Substitutions in a minibinder against a DJ-1/PfpI domain protein

The binder covers a broad surface of largely hydrophobic strands, helices and partly charged loops on a DJ-1/PfpI domain-containing protein from Digitaria exilis.

Target sequence: MGTEEMEAVILAGVLRRAGADVTVASVEDGLEVEASCGSRIVADTHIASCADQVFDLVALPGGMPGSVRLRDSDILQRITVRQAEEKRLYGAICAAPAVVLMPWGLHRRKKVVVSQYGDLPTFRAVESNVQVSGELTTSRGPGTSFQFALSFVEQMFGRHAAEDVDRVLVCQKKL

Starting minibinder, 77 residues: PRVLIILDADRLSGAERRRYVFLRLPMPEGGGFLPVEARTPEEAEAQIRRWLPPEEQAEAIAEARRAFRRRDRELAQ

Predicted structure:
Amino acid sequence: MGTEEMEAVILAGVLRRAGADVTVASVEDGLEVEASCGSRIVADTHIASCADQVFDLVALPGGMPGSVRLRDSDILQRITVRQAEEKRLYGAICAAPAVVLMPWGLHRRKKVVVSQYGDLPTFRAVESNVQVSGELTTSRGPGTSFQFALSFVEQMFGRHAAEDVDRVLVCQKKL
Amino acid sequence: PRVLIILDADRLSGAERRRYVFLRLPMPEGGGFLPVEARTPEEAEAQIRRWLPPEEQAEAIAEARRAFRRRDRELAQ
């Protein structure tokens, strides 16, 4: 199947709640895609329309074999390499660190999370739910998607914003 | 702040999955394995040439060709 829908939808939802201007782009010919577990998601646009745009964050959901199609998108590679070169944020979760970032060389001299869906050792693999290493953030899989997304809220909007969003998402004890 | 999130679709469904070859090719230091998903030997070789170092490519291409020959034999049955 394609993209892991929990990872993609949670990223979009959390970041939009924080006030980010989120674009969901398809690397496929069509905007309606079938995700890894069968959900149908309609992207906002095609990746080609994003080629010349500047983003504060580029986030790569996982999924197998879906991550192979991300790896092989020349436009996505150019956008993501430009993020790293210009010290702007990029991230990958689940299979994407191993399948997408490593062939592109974007893991070098970074600490990255070893995904339970990836069997890819790296020089600087670590075991944590979310690892921030300069402009790169990585995470384990669907079960860490909220933590992954909240890490970007903290990085872009600050800790108080991340705490405010987390309170709404996790548990509100007062009414 | 402007955020880009990427989607792709799984194009391998039902009986069409049997037409694809799925390889996990060893990568040198720091790489683990390179996944290759291809319907034709030419697609597999393109992925191999793009993502594996030159010194690893000949054996990987030979492995891919063997896998496609196996797939063809299985489909002919």
């Amino acid at each position: 199947m394609g993209t892991e829908e929990m990872e993609a939808v949670i990223l979009a939802g959390v970041l939009r709640r924080a006030g980010a201007d989120v674009t969901v782009a398809s690397v496929e010919d069509g905007l309606e895609v079938e995700a890894s577990c069968g959900s149908r998601i309609v992207a906002d646009t095609h990746i080609a329309s994003c080629a010349d745009q500047v983003f504060d964050l580029v986030a790569l959901p996982g999924g197998m074999p879906g991550s192979v199609r991300l790896r092989d998108s020349d436009i996505l590679q150019r956008i993501t390499v430009r993020q790293a070169e210009e010290k702007r944020l990029y991230g990958a979760i689940c299979a994407a660190p191993a399948v997408v970032l490593m062939p592109w060389g974007l893991h070098r001299r970074k600490k990255v999370v070893v995904s339970q869906y990836g069997d890819l050792p790296t020089f600087r693999a670590v075991e944590s739910n979310v690892q921030v290493s300069g402009e790169l953030t990585t995470s384990r899989g669907p079960g860490t998607s909220f933590q992954f997304a909240l890490s970007f809220v903290e990085q872009m909007f600050g800790r108080h914003a991340a705490e405010d969003v987390d309170r709404v998402l996790v548990c509100q004890k007062k009414l | 702040p402007r955020v880009l999130i990427i989607l792709d679709a799984d194009r391998l469904s039902g009986a069409e999955r049997r037409r694809y070859v799925f390889l996990r090719l060893p990568m040198p230091e720091g790489g683990g394995f390179l996944p290759v998903e291809a319907r034709t030997p030419e697609e597999a070789e393109a992925q191999i040439r793009r993502w594996l170092p030159p010194e690893e490519q000949a054996e990987a291409i030979a492995e891919a060709r063997r896998a496609f020959r196996r797939r063809d034999r299985e489909l002919a049955q």

Every structure and effect on binding described here is computed, not measured. Each round alters the reference, meaning the best binder so far, and substitutions carry forward only when they improve on it.

Round 1. Does changing arginine 11 to lysine and arginine 50 to histidine improve binding?

Result: No, the prediction is roughly neutral. Lys11 keeps this binder loop's positive charge and its salt bridge to target Glu28. In the second helix, His50 gives up arginine's bonds to target Asp74 and Gln77, which suggests they are dispensable here.

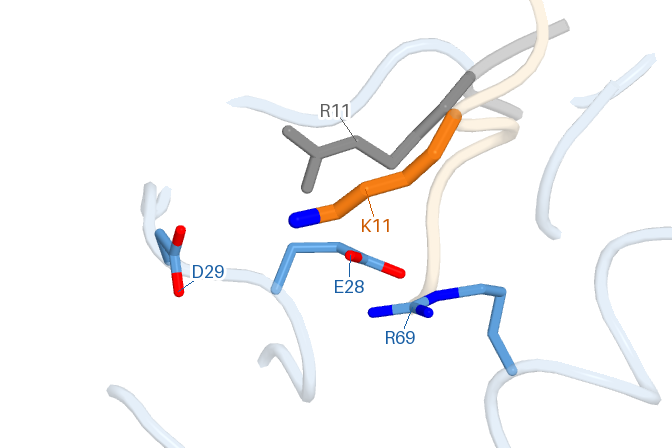
Arginine 11 to lysine, with the old side chain gray, the new one orange, and target Glu28, Asp29 and Arg69 blue. The close-ups each come from a single predicted structure, whose polar contacts are dashed; the text follows the consensus of the predictions, so the two can differ.

Round 2. Would arginine 2 to glutamate and leucine 4 to glutamine make a stronger or weaker binder?

Result: Weaker, as modelled. In the binder's first strand, Arg2 hydrogen-bonds to target Gln53, while Leu4 nestles among target Phe55, Val58 and Ile79. The variant cannot be placed reliably. Reversing a charge or putting an amide in a greasy pocket could each be responsible.

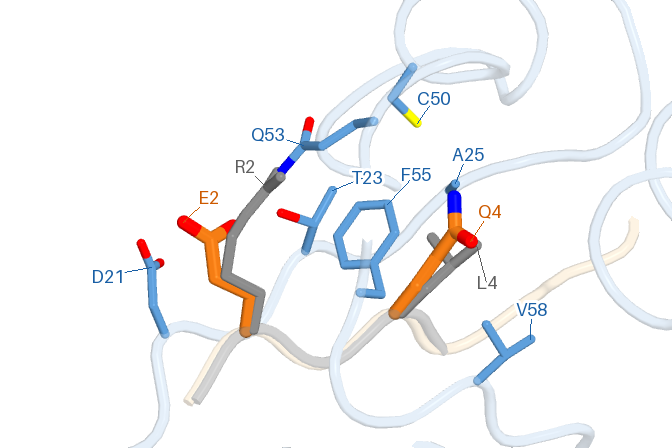
Arginine 2 to glutamate and leucine 4 to glutamine, near target Gln53, Phe55 and Val58.

Round 3. Does the glycine 30 to leucine variant gain or lose affinity?

Result: It gains predicted affinity and becomes the reference. Gly30, in a binder loop, only grazes the target. Leu30 rests against target Pro103 and His107, and its backbone hydrogen-bonds to that histidine. A hydrophobic side chain probably anchors the loop, and binder Met27 and Leu34 also gain contacts nearby.

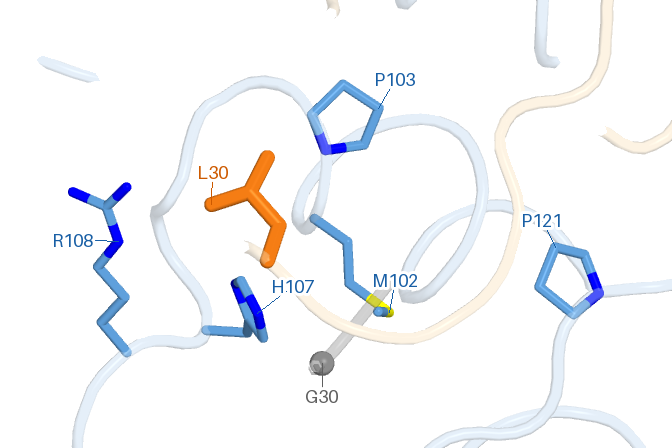
Glycine 30 to leucine, beside target Met102, Pro103 and His107.

Round 4. With leucine 4 to isoleucine and aspartate 8 to serine, does the binder become less sticky?

Result: Yes, it is predicted to be less sticky. Ile4 keeps the strand's backbone bonds but trades target Thr23 and Ile79 for Ala25. In the following loop, Ser8 loses aspartate's side-chain bond to the backbone of target Thr3 and gains one to Gly66. Either a poorer pocket fit or the rearranged bonding might explain the decline.

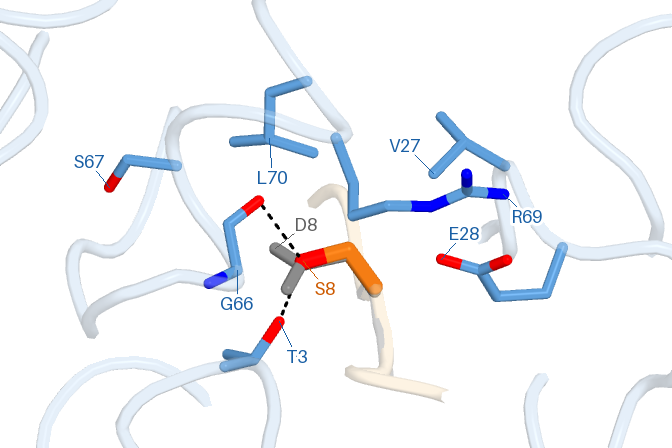
Aspartate 8 to serine, among target Thr3, Glu28 and Gly66.

Round 5. Is the binder worse than the reference after aspartate 10 to valine?

Result: Yes, its computed binding is far worse. Binder Asp10 touches target Met1 and Pro65 and hydrogen-bonds to the Met1 backbone. Valine's side chain cannot make that bond, and no dependable bound arrangement emerges. The aspartate may hold its loop in place.

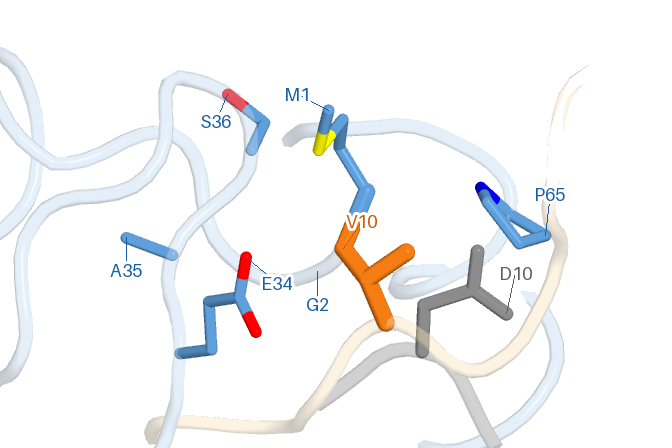
Aspartate 10 to valine, near target Met1, Gly2 and Pro65.

Round 6. Are tryptophan 51 to tyrosine and glutamate 74 to arginine worth making?

Result: Probably, yes. A gain in binding is predicted, and both join the reference. In the second helix, Tyr51 sheds tryptophan's contacts with target Gln77 and Trp104, keeps a hydrogen bond to Asp72 and adds one to the Arg71 backbone. Its hydroxyl may suit this polar spot. Binder position 74 makes no lasting contact either way, though an indirect contribution remains possible.

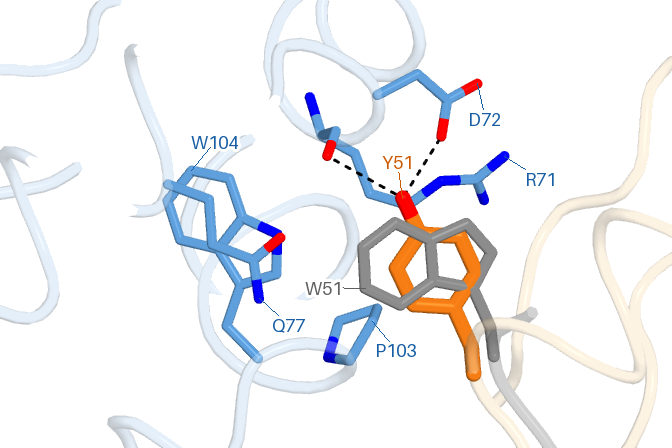
Tryptophan 51 to tyrosine, beside target Arg71, Asp72 and Pro103.

Round 7. Does changing leucine 4 to glutamate and isoleucine 5 to phenylalanine improve binding?

Result: No, it makes predicted binding far worse. Binder Leu4 fills the pocket at target Phe55 and Val58, and binder Ile5 fits against target Leu11, Ala12, Val22 and Pro61. The variant's placement is uncertain. A buried charge, an oversized ring or both probably disrupt the strand's fit.

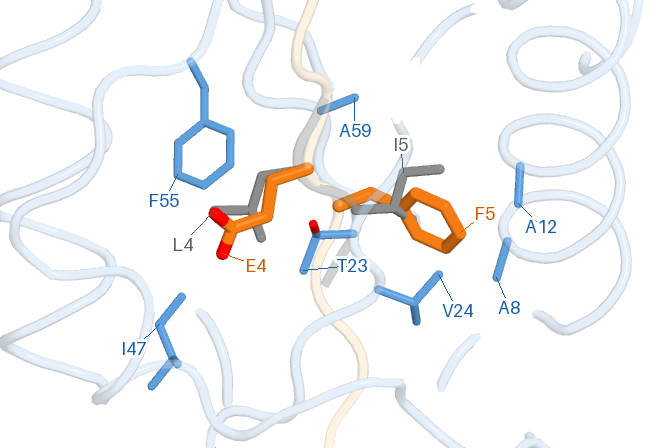
Leucine 4 to glutamate and isoleucine 5 to phenylalanine, among target Ala12, Thr23 and Phe55.

Round 8. Would arginine 24 to tryptophan and leucine 30 to tryptophan make a stronger or weaker binder?

Result: Weaker, by prediction. In the second strand, Trp24 exchanges arginine's bond to the target Tyr117 backbone for packing around Met64, Val99 and Pro121. Binder Trp30 retains target Pro103 and reaches Trp104 and Arg108, while binder Arg50 loses its bond to target Gln77. The contacts do not clearly explain the decline, but broader packing evidently guarantees nothing.

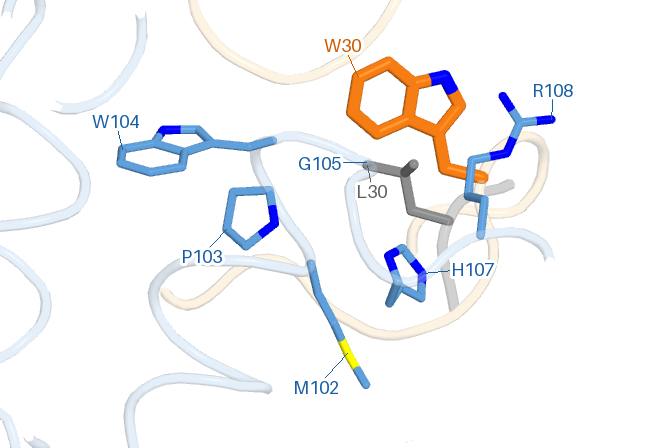
Leucine 30 to tryptophan, beside target Pro103, Trp104 and Arg108.

Round 9. Does the arginine 11 to histidine variant gain or lose affinity?

Result: Neither; computed affinity is about the same. In this reference, binder Arg11 has no stable partner, and His11 merely brushes target Glu28, so little appears to be lost or gained.

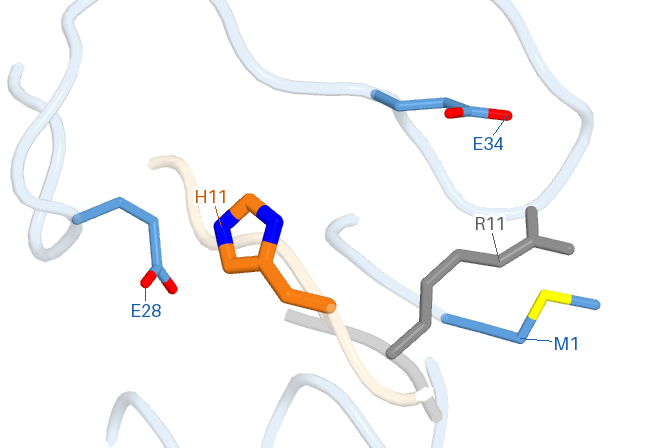
Arginine 11 to histidine, near target Met1, Glu28 and Glu34.

Round 10. With proline 35 to tyrosine and alanine 62 to glutamate, does the binder become less sticky?

Result: No, it is modelled as stickier, and both substitutions are kept. In the third strand, Tyr35 preserves proline's contacts with target Arg71 and Val99, leaves Val68, and lies against Tyr117, hydrogen-bonding to its backbone. The ring's longer reach plausibly helps. Binder position 62, in the third helix, has no steady contact before or after, and its share cannot be separated.

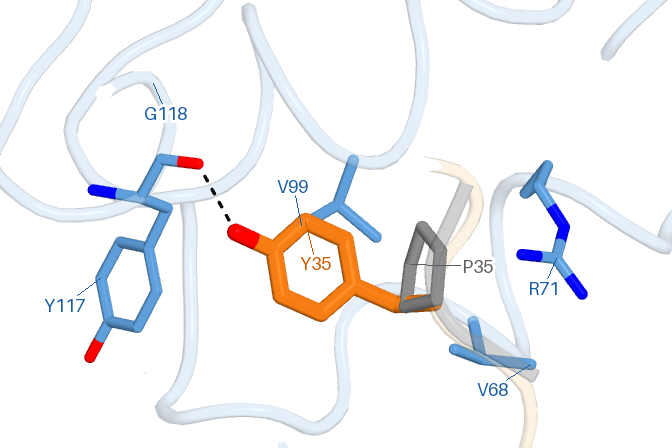
Proline 35 to tyrosine, among target Arg71, Val99 and Tyr117.

Round 11. Is the binder worse than the current reference after arginine 11 to histidine?

Result: No, it is expected to bind about the same. Here binder Arg11 forms a salt bridge with target Glu28 but also sits near the positive Arg69. Histidine keeps only the packing against Arg69, so losing both an attraction and a repulsion may balance out.

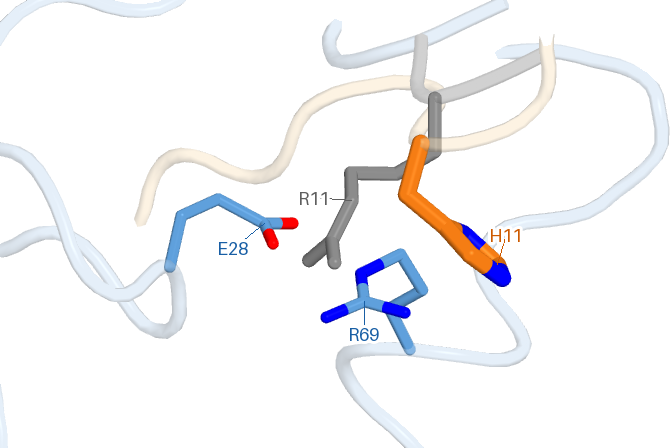
Arginine 11 to histidine, beside target Glu28 and Arg69.

Round 12. Is leucine 34 to isoleucine worth making?

Result: Probably not; binding is predicted to fall sharply. In the third strand, Leu34 presses against target Arg71 and Pro103, whereas Ile34 scarcely reaches Arg71. Binder Arg50 also loses its bond to target Gln77. The two side chains are isomers, so the cost seems to come from shape, with isoleucine branching closer to the backbone.

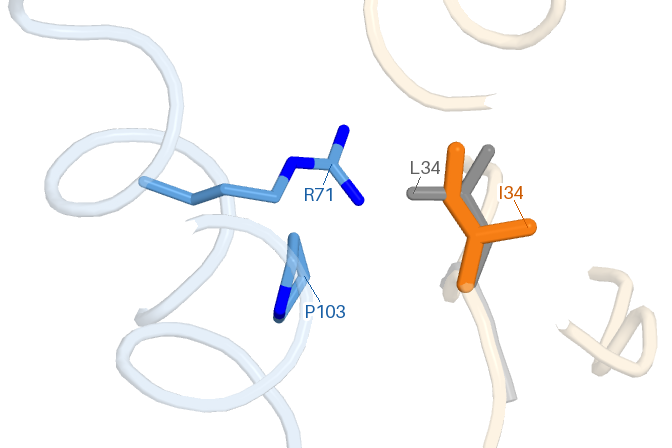
Leucine 34 to isoleucine, beside target Arg71 and Pro103.

Round 13. Does changing isoleucine 6 to valine and glutamate 37 to aspartate improve binding?

Result: Yes, predicted binding improves, and both enter the reference. In the first strand, Val6 keeps target Leu60, Leu70 and Leu76 and adds Ile47, though a backbone bond to Ala59 disappears. In the third strand, Asp37 touches target Val68 as glutamate does. Elsewhere, binder Arg2 gains a salt bridge to target Asp21, and binder Phe22 meets target Met64 and Pro65. Either shorter side chain may let the binder settle better.

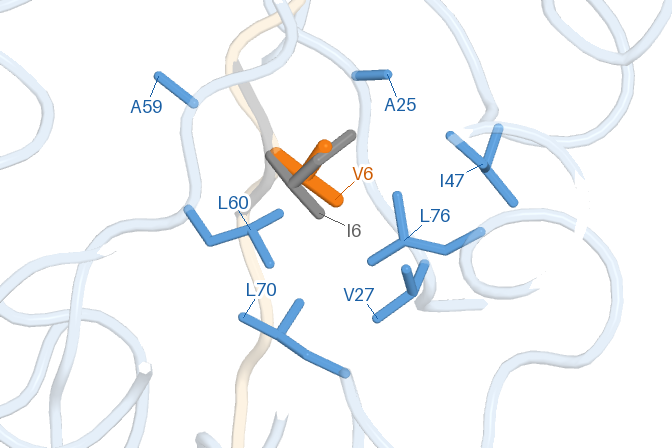
Isoleucine 6 to valine, among target Ile47, Leu60, Leu70 and Leu76.

Round 14. Would isoleucine 5 to methionine and tyrosine 51 to methionine make a stronger or weaker binder?

Result: Much weaker, as computed. Binder Met5 occupies roughly the same pocket and keeps its backbone bonds. Binder Met51 touches only target Pro103, losing tyrosine's hydrogen bonds to Arg71 and Asp72. That loss is a plausible cause, although a more flexible side chain at position 5 could also matter.

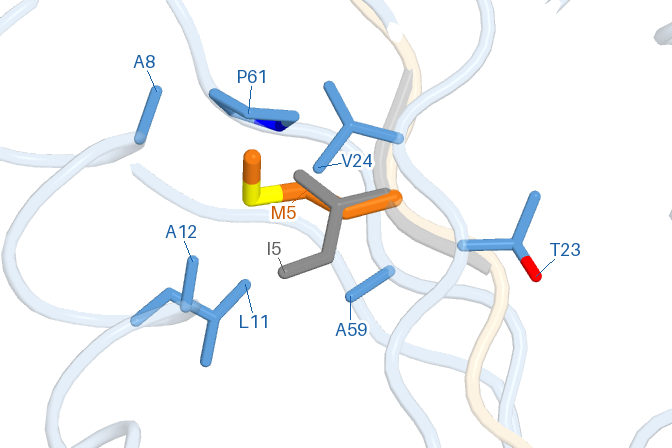
Isoleucine 5 to methionine, among target Ala8, Leu11, Val24 and Pro61.

Round 15. On the present reference, does the arginine 11 to histidine variant gain or lose affinity?

Result: It gains predicted affinity and is kept. Binder Arg11 now only skims the target loop around Glu28, while His11 settles against target Glu34. The same substitution is neutral in rounds 9 and 11, where that packing is absent, so its value seems to depend on the rest of the binder.

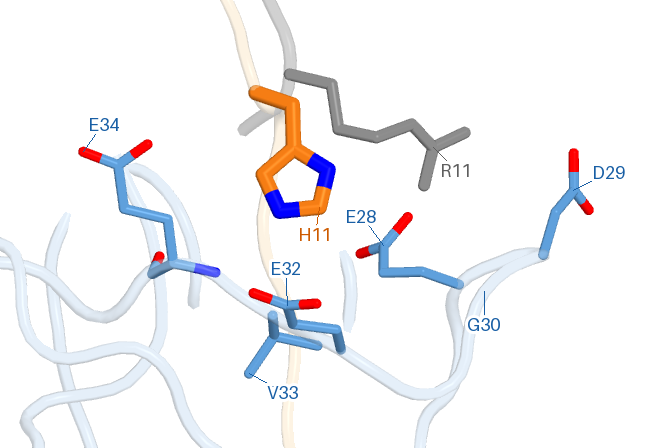
Arginine 11 to histidine, near target Glu28, Val33 and Glu34.

This last reference is the best design overall, predicted to bind far better than the start. It carries Val6, His11, Leu30, Tyr35, Asp37, Tyr51, Glu62 and Arg74.

Final sequence: PRVLIVLDADHLSGAERRRYVFLRLPMPELGGFLYVDARTPEEAEAQIRRYLPPEEQAEAIEEARRAFRRRDRRLAQ

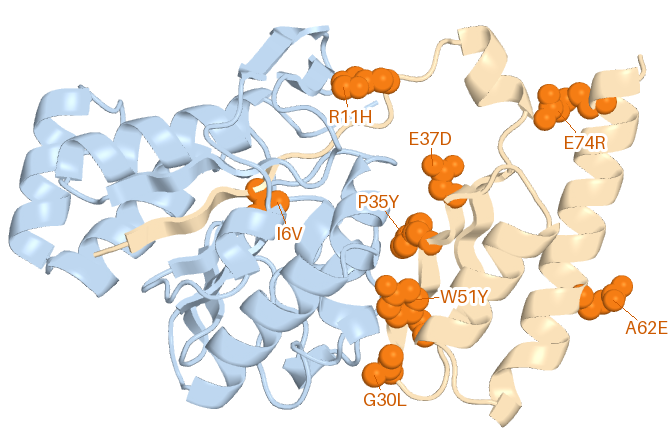
The final complex, with the target pale blue, the binder pale orange, and side chains that differ from the start as orange spheres.

The predictions favor a binder whose first strand pairs with the target's strands and buries aliphatic side chains from positions 3 to 7, including Leu4, Ile5 and Val6. In the following loop, they favor keeping Asp8 and Asp10 to hydrogen-bond with the target's amino-terminal residues, while the choice at position 11 depends on context. Around target Arg71, Pro103 and Tyr117, they favor leucines at binder positions 30 and 34 for packing, and designs with tyrosines at 35 and 51, which both pack and hydrogen-bond.

The clearest things to avoid are valine at binder position 10 and isoleucine at 34. On the evidence of paired substitutions, the predictions also disfavor polar or charged residues at 4, phenylalanine or methionine at 5, methionine at 51, and tryptophans at 24 and 30 together.